# A nanobody against a Borreliella garinii DUF276 protein

A glutamine on one of the target's helices is the landmark of this site, ringed in the starting model by nanobody side chains from CDR1 and CDR2. The target is a DUF276 domain-containing protein from Borreliella garinii, possibly just one domain of it, and the binder is a 120-residue VHH.

Target sequence: MKKTYKFSLGKKKYAYLKAIYKTEAKDAIYKEIDTQIRDIYNKILTEKYIEMGTSLRYQDFLAPVSIIRGIKELRIGTCIKSDDTKKITELSESEFTFNKDENTKENEIIIFDTKKRLLINRE

Starting nanobody: QVQLQESGGGLVQPGGSLRLSCAASGSFPTIVAMGWYRQAPGKQREQVATIFTDIPDQYADSVKGRFTISRDNAKNTVYLQMNSLKPEDTAVYYCNAFADSGSGWLGYSWGQGTQVTVSS

Predicted complex (target, then binder):
Amino acid sequence: MKKTYKFSLGKKKYAYLKAIYKTEAKDAIYKEIDTQIRDIYNKILTEKYIEMGTSLRYQDFLAPVSIIRGIKELRIGTCIKSDDTKKITELSESEFTFNKDENTKENEIIIFDTKKRLLINRE
Amino acid sequence: QVQLQESGGGLVQPGGSLRLSCAASGSFPTIVAMGWYRQAPGKQREQVATIFTDIPDQYADSVKGRFTISRDNAKNTVYLQMNSLKPEDTAVYYCNAFADSGSGWLGYSWGQGTQVTVSS
């Protein structure tokens, strides 16, 4: 029988993120929207999500994203995996939860990669 | 859609107080968050305070300890109590609301804004 320490190794969890939006903006403008969303995600994730036990709060992105001109509606998708072996394009829609927080345990840390594991789509 | 009506702006001396109100009306689903943003002339719009249904309120560092956001769920109204006002608080204050339409999409609306001026 093995005893588990409070922080013996910290369990890594890997976040796959989607930001899906609707807009009436012209095609040339939506490229700037995507860039702004990615920059917002990068800033929030590097500033607020650095400690073990921090749950992923989709609501953290709402106020900052709302400043971007042109967005009418938004869906924030999250999928937490125990490894990072799949590309985000290999995950089905049904593997994501939308507009819901992802709770973590005190011994868990969520690992983000906004280049490989963040999709930003326009509908 | 949610319609938002701000009120409570005005002219006040430094050190004074104001209370802003934002009433939500119209045909609307569940409101997930409401908040206050401000934009001074020549500056970008910035978040001031946001109240959520199930996470802690958010405040800009520049207003912590001076401003308090609160909510009257029965009236679908949020308030911003602004104390110890400074000239740098001068701006147009906008209310914003995020609503879950039940379709899996979050839509959001802005109010028209209310002017707050802090000067001697």
């Amino acid at each position: 029988m093995k005893k588990t320490y409070k922080f013996s190794l910290g369990k890594k969890k890997y976040a796959y993120l989607k930001a899906i939006y609707k807009t009436e903006a012209k095609d040339a403008i939506y490229k700037e929207i995507d860039t702004q969303i990615r920059d917002i995600y990068n800033k929030i994730l590097t500033e607020k999500y650095i400690e073990m036990g921090t749950s992923l709060r989709y609501q953290d992105f709402l106020a900052p994203v709302s400043i971007i001109r042109g967005i009418k509606e938004l869906r924030i998708g999250t999928c937490i995996k125990s490894d990072d072996t799949k590309k985000i394009t290999e995950l089905s829609e049904s593997e994501f939860t939308f507009n819901k927080d992802e709770n973590t345990k005190e011994n868990e840390i969520i690992i983000f990669d906004t280049k490989k594991r963040l999709l930003i789509n326009r509908e | 859609q949610v319609q938002l009506q701000e009120s409570g702006g005005g002219l006040v001396q430094p050190g004074g107080s104001l209370r802003l109100s934002c009433a939500a009306s119209g045909s609307f689903p569940t409101i997930v968050a409401m908040g206050w943003y401000r934009q001074a002339p020549g500056k970008q719009r910035e978040q001031v305070a946001t109240i959520f249904t199930d996470i802690p309120d958010q405040y800009a560092d520049s207003v912590k300890g001076r401003f308090t956001i609160s909510r009257d769920n029965a009236k679908n109204t949020v308030y911003l109590q602004m104390n110890s006002l400074k000239p740098e608080d001068t701006a147009v204050y906008y209310c914003n609301a995020f609503a879950d339409s039940g379709s899996g999409w979050l839509g959001y609306s802005w109010g028209q804004g209310t002017q707050v001026t802090v000067s001697s």

Numbering is sequential along each chain and follows no antibody scheme. The structures are all computer models, and every effect on binding is predicted from them without measurement.

The glutamine is target Q59, surrounded by binder V32, F52, D54 and I55. Farther along the helical face, binder Y37, Q47, F98, Y108 and W110 cover a patch that includes target L62, A63, S66 and I67. CDR3 also reaches the neighboring strands, where binder W105 lies across target I20 to K22, E73 to R75 and E123, and binder L106 pairs backbone to backbone with target L74.

Each variant is built on, and compared with, the best design so far, which I call the reference.

## T30->S

The predicted effect of T30->S on binding is neutral. Neither threonine nor serine at this CDR1 position holds a steady contact with the target, so the missing methyl group probably has little to do. A few contacts appear elsewhere without changing the outcome, and the reference stays.

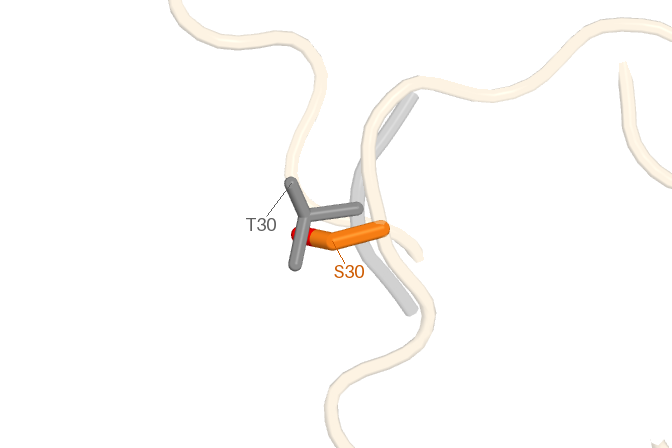
T30->S, with no target residue near enough to draw; close-ups show the old side chain in gray, the new in orange and target residues in blue. The close-ups each come from a single predicted structure, whose polar contacts are dashed; the text goes by what most predictions agree on, which may be fewer bonds.

## F52->Y

For binding to the target, F52->Y is predicted to be neutral. Either ring rests against target Q59 from CDR2, and the added hydroxyl finds no hydrogen-bond partner on the target. We keep F52.

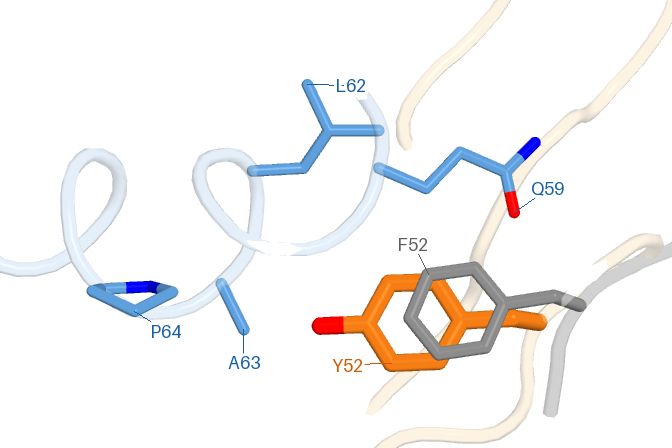
F52->Y beside target Q59, L62, A63 and P64.

## L106->F

With L106->F, the predicted call is reduced binding. Phenylalanine keeps the leucine's contacts with target L62 and N99, preserves the backbone pairing with L74, and also reaches Y58. The ring may fit this spot poorly, and binder R45 now sits near the like-charged target R69, but the contacts give no clear cause. L106 stays.

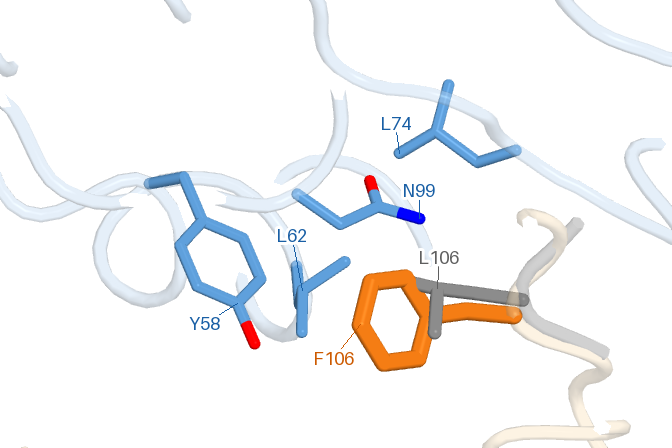
L106->F among target Y58, L62, L74 and N99.

## G104->L/L106->S

From what the model says, G104->L/L106->S likely diminishes binding. The whole pose shifts. Binder G104 had backbone hydrogen bonds to target R75 and N99, whereas the leucine only grazes I40, K43 and P64. The serine makes no steady contact, and binder Y37 loses its hold on target A63, S66 and I67. CDR3 seems to have lost its anchorage, though I cannot assign that to either mutation. Neither is kept.

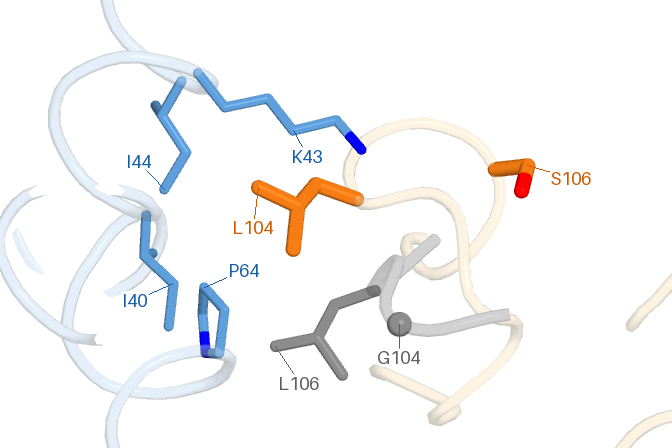
G104->L/L106->S near target I40, K43, I44 and P64, with the old binder laid onto the new pose.

## I55->L

The computed effect of I55->L on binding is detrimental. Leucine keeps this CDR2 position against target Q59 and adds a contact with R57. Nothing in the contacts explains the loss, and the starting design remains the reference.

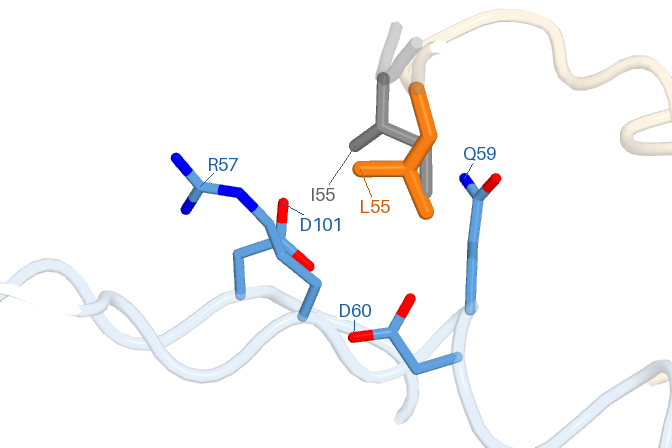
I55->L beside target R57, Q59, D60 and D101.

## I55->Y

For binding to the target, I55->Y is predicted to be beneficial. Where isoleucine met only target Q59, tyrosine lies against R57 and Q59 and hydrogen-bonds to D60. Leucine also reached R57, so I suspect the flat ring and its hydroxyl make the difference.

Elsewhere, binder S101 gains a hydrogen bond to target E73, while those from binder D54 to target Q59 and binder G104 to target R75 disappear. This variant becomes the reference.

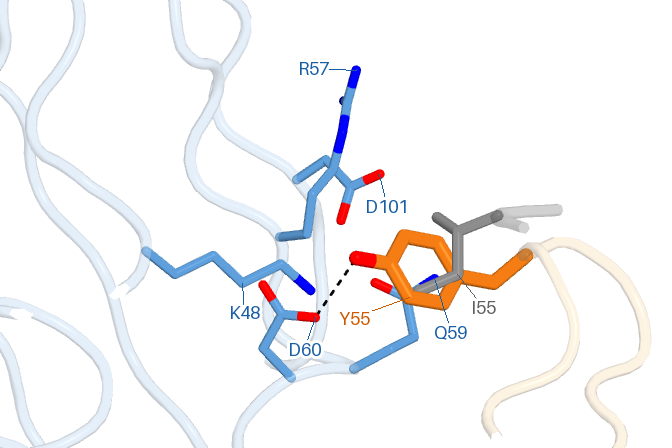
I55->Y beside target K48, R57, Q59, D60 and D101.

## L106->E

For L106->E, the prediction is sharply reduced binding. The model cannot place the nanobody with confidence, so there are no new contacts to read. Leucine sat against target L62 and N99, and a plausible inference is that a carboxylate is too costly to bury there. The mutation is dropped.

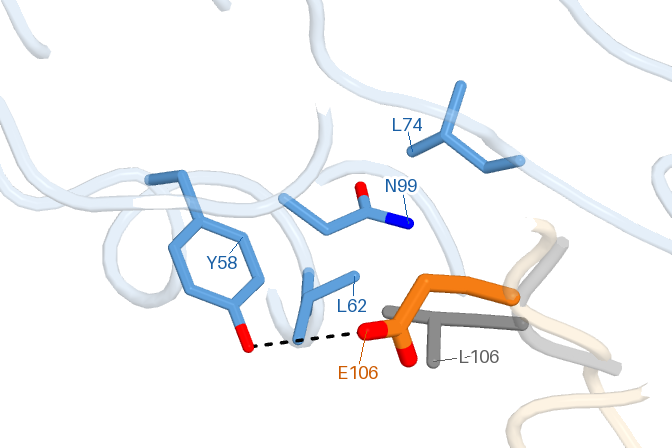
L106->E with target Y58, L62, L74 and N99.

## Y55->D

According to the model, Y55->D likely diminishes binding a great deal. Aspartate still touches target Q59, but gives up the R57 contact and the hydrogen bond to D60. It also brings a negative charge close to target D101, so repulsion probably compounds the loss of the ring. Y55 stays.

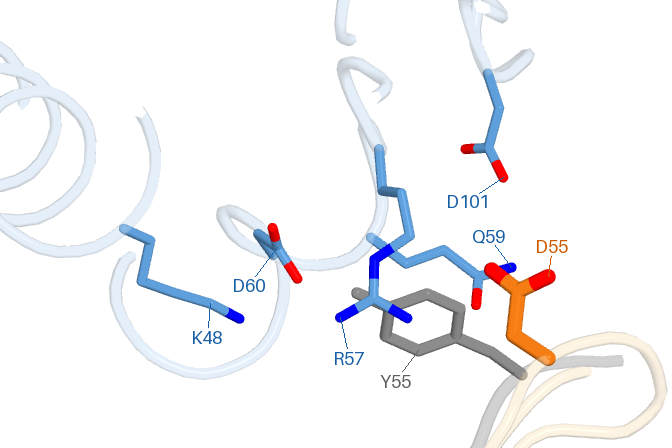
Y55->D beside target K48, R57, Q59, D60 and D101.

## F98->E

The predicted effect of F98->E on binding is strongly detrimental. This CDR3 phenylalanine lay against target L62 and S66. Glutamate keeps L62 and hydrogen-bonds to Q59, but binder Y37 and Q47 both lose contact with target A63. One hydrogen bond is probably poor compensation for putting charge on a largely nonpolar patch, and the reference is unchanged.

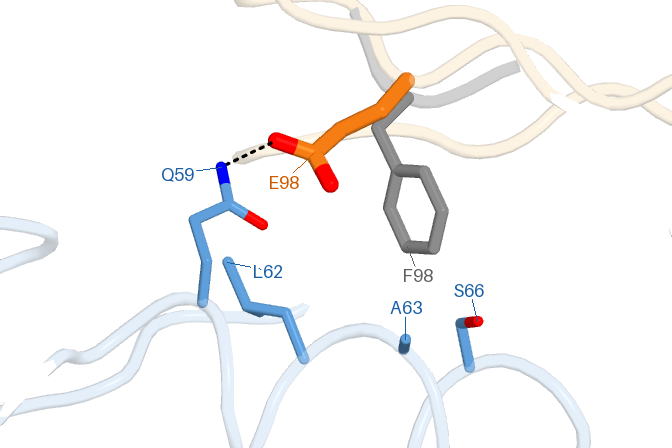
F98->E facing target Q59, L62, A63 and S66.

## T50->S/G104->L

For binding to the target, T50->S/G104->L is computed to be detrimental. Binder position 50, in CDR2, only brushes target A63 with either side chain. Leucine at 104 keeps the backbone hydrogen bond to target N99 and adds contact with the target's own F98. These contacts do not account for the decline or show which mutation causes it. Both are set aside.

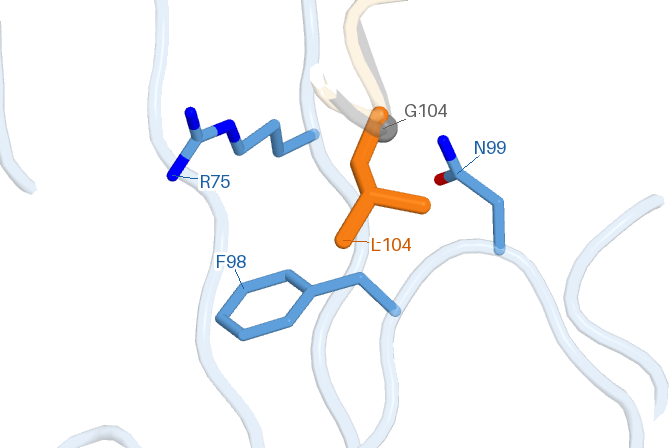
G104->L near target R75, F98 and N99.

## F98->I

For F98->I, the predicted call is greatly enhanced binding. Isoleucine keeps the contact with target L62 and gives up S66, so the interest lies in its neighbors. Binder Y37 now rests against target S66 and hydrogen-bonds to the backbone of A63, and binder T50 settles against A63 too, although binder S101 loses its bond to target E73.

My reading is that a smaller side chain that is still nonpolar lets the nanobody seat more closely on the helix. This becomes the reference, carrying Y55 and I98.

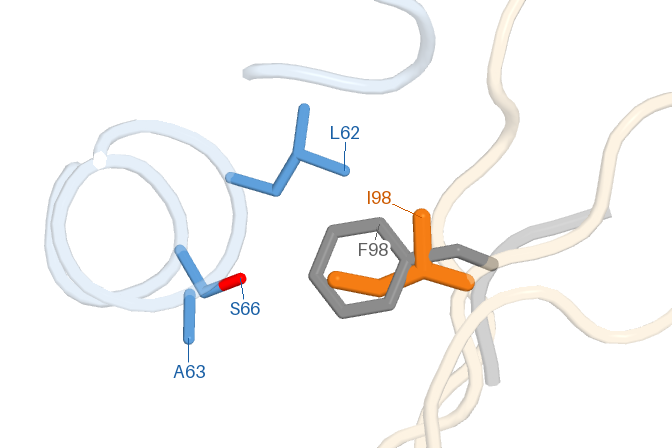
F98->I facing target L62, A63 and S66.

## G104->W

Going by the model, G104->W likely has no real effect on binding. Tryptophan keeps the backbone bond to target N99 and lies against target R75 and F98, while the bond to R75 passes from binder G104 to binder S103. Binder S101 also regains target E73. There seems to be room for bulk here but no reward for it, so G104 stays.

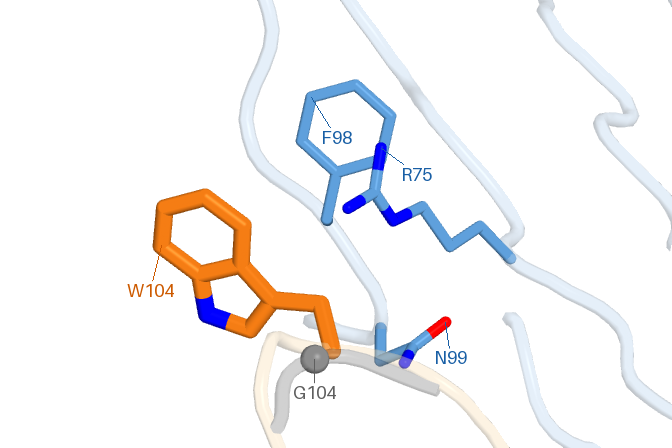
G104->W near target R75, F98 and N99.

## D100->R/L106->N

The modelled effect of D100->R/L106->N on binding is favorable. Binder D100 had no steady contact, whereas arginine reaches target Y58 and N99 and hydrogen-bonds to Y58. Asparagine keeps the leucine's contact with target L62 and its backbone pairing with L74, and adds hydrogen bonds to N99 and the L74 backbone.

An amide is close to leucine in size and, unlike glutamate, can donate hydrogen bonds without burying a charge, which may suit this strand edge. Both mutations add contacts, however, and neither is tested alone, so the credit belongs to the pair. They enter the reference together.

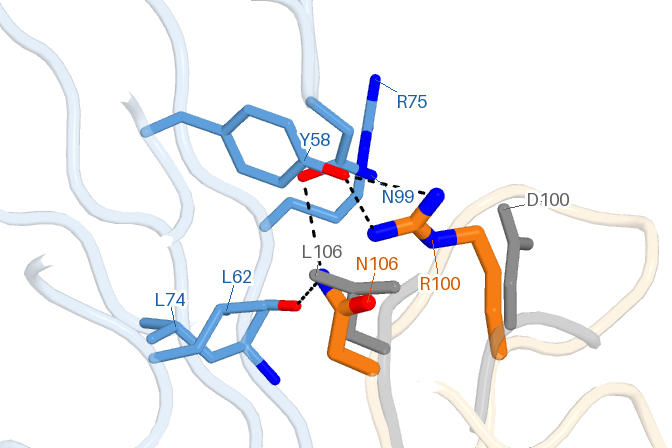
D100->R/L106->N among target Y58, L62, L74, R75 and N99.

## F52->A/W105->K

For binding to the target, F52->A/W105->K is predicted to be severely detrimental. Alanine scarcely reaches target Q59. Lysine stays against target E73 and R75 and forms a salt bridge with E123, but leaves the tryptophan's contacts with I20, Y21, K22 and L74 vacant. The salt bridge apparently cannot make up for so much lost aromatic surface, though the cost of each mutation is unresolved. Both rings stay.

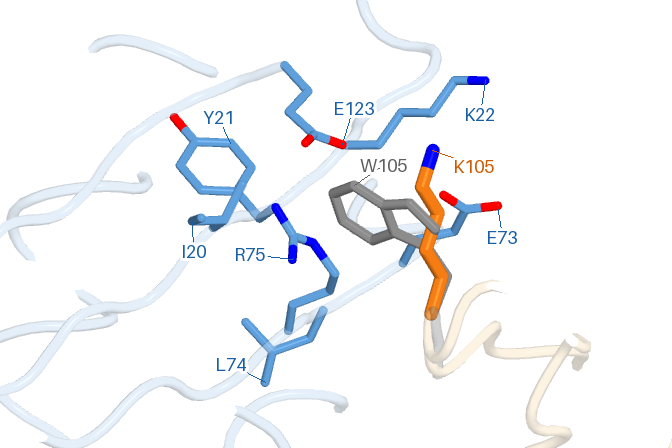
W105->K over target I20, Y21, K22, E73, L74, R75 and E123.

## Y55->R/G107->N

With Y55->R/G107->N, the prediction is much weaker binding. Arginine retains target Q59 and forms a salt bridge with D101, but loses the bond to D60 and sits near the positively charged R57. In CDR3, asparagine hydrogen-bonds to target E73, which glycine only skimmed. Losing the tyrosine is a plausible cause, but the change at 107 may contribute. Neither is carried forward.

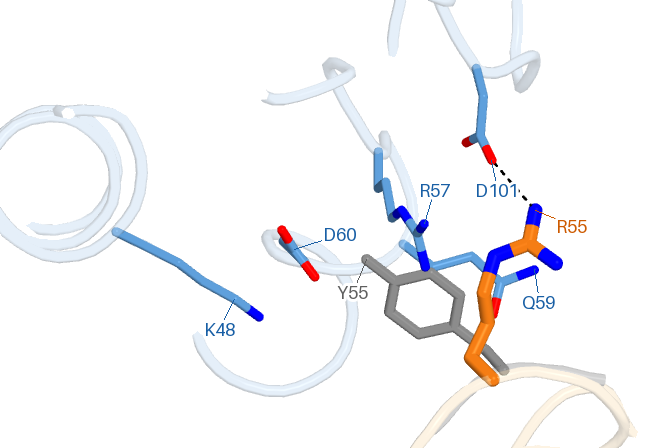
Y55->R beside target K48, R57, Q59, D60 and D101.

## D54->T/Y55->E

The model suggests that D54->T/Y55->E likely diminishes binding. Binder position 54 has only a glancing contact with target Q59 before and after. Glutamate at 55 keeps Q59, loses R57 and D60, and approaches the like-charged target D101. That resembles the aspartate variant, although the paired mutation prevents a clean attribution. The reference stands.

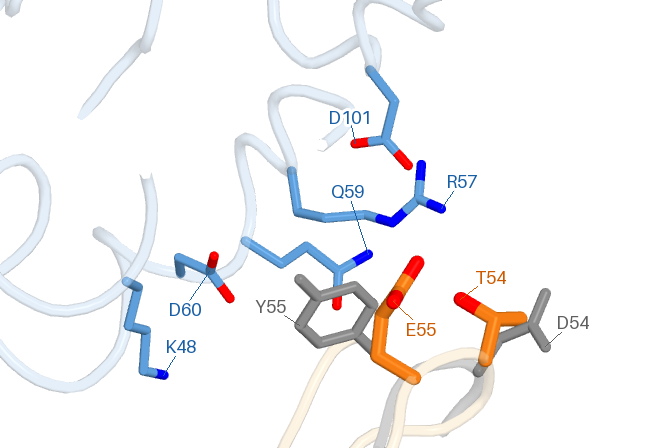
D54->T/Y55->E beside target K48, R57, Q59, D60 and D101.

## What this target wants from a binder

The best design carries I55->Y/F98->I/D100->R/L106->N. Its interface is modelled with confidence, and it is predicted to bind far better than the starting nanobody.

Final sequence: QVQLQESGGGLVQPGGSLRLSCAASGSFPTIVAMGWYRQAPGKQREQVATIFTDYPDQYADSVKGRFTISRDNAKNTVYLQMNSLKPEDTAVYYCNAIARSGSGWNGYSWGQGTQVTVSS

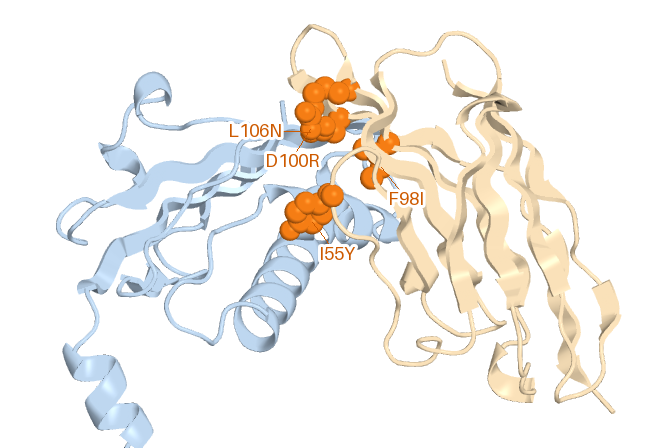
The final complex, with the target in pale blue, the binder in pale orange and side chains that differ from the start as orange spheres.

On the helical face, the predictions favor a compact nonpolar side chain at binder 98, against target L62 and A63, with binder Y37, Q47, T50, Y108 and W110 covering the surrounding surface. Around target Q59 they favor tyrosine at binder 55, which spans R57 to D60 and offers D60 a hydrogen bond. Either phenylalanine or tyrosine serves at binder 52.

Along the strands, the favored design keeps the broad ring of binder W105 and the backbone pairing between binder 106 and target L74. Leucine is workable at 106, and asparagine together with R100 is predicted to do better, with hydrogen bonds to target Y58, L74 and N99.

The predictions argue against glutamate at binder 98 or 106, phenylalanine at 106, and removing the rings at 52 and 105 together. Every variant with a charge at 55 also fares worse, perhaps because target R57 and D101 put a like charge nearby for either sign. Added contacts alone are a poor guide here: extra bulk at 104 brings no predicted gain, while the largest improvement comes from making a side chain smaller.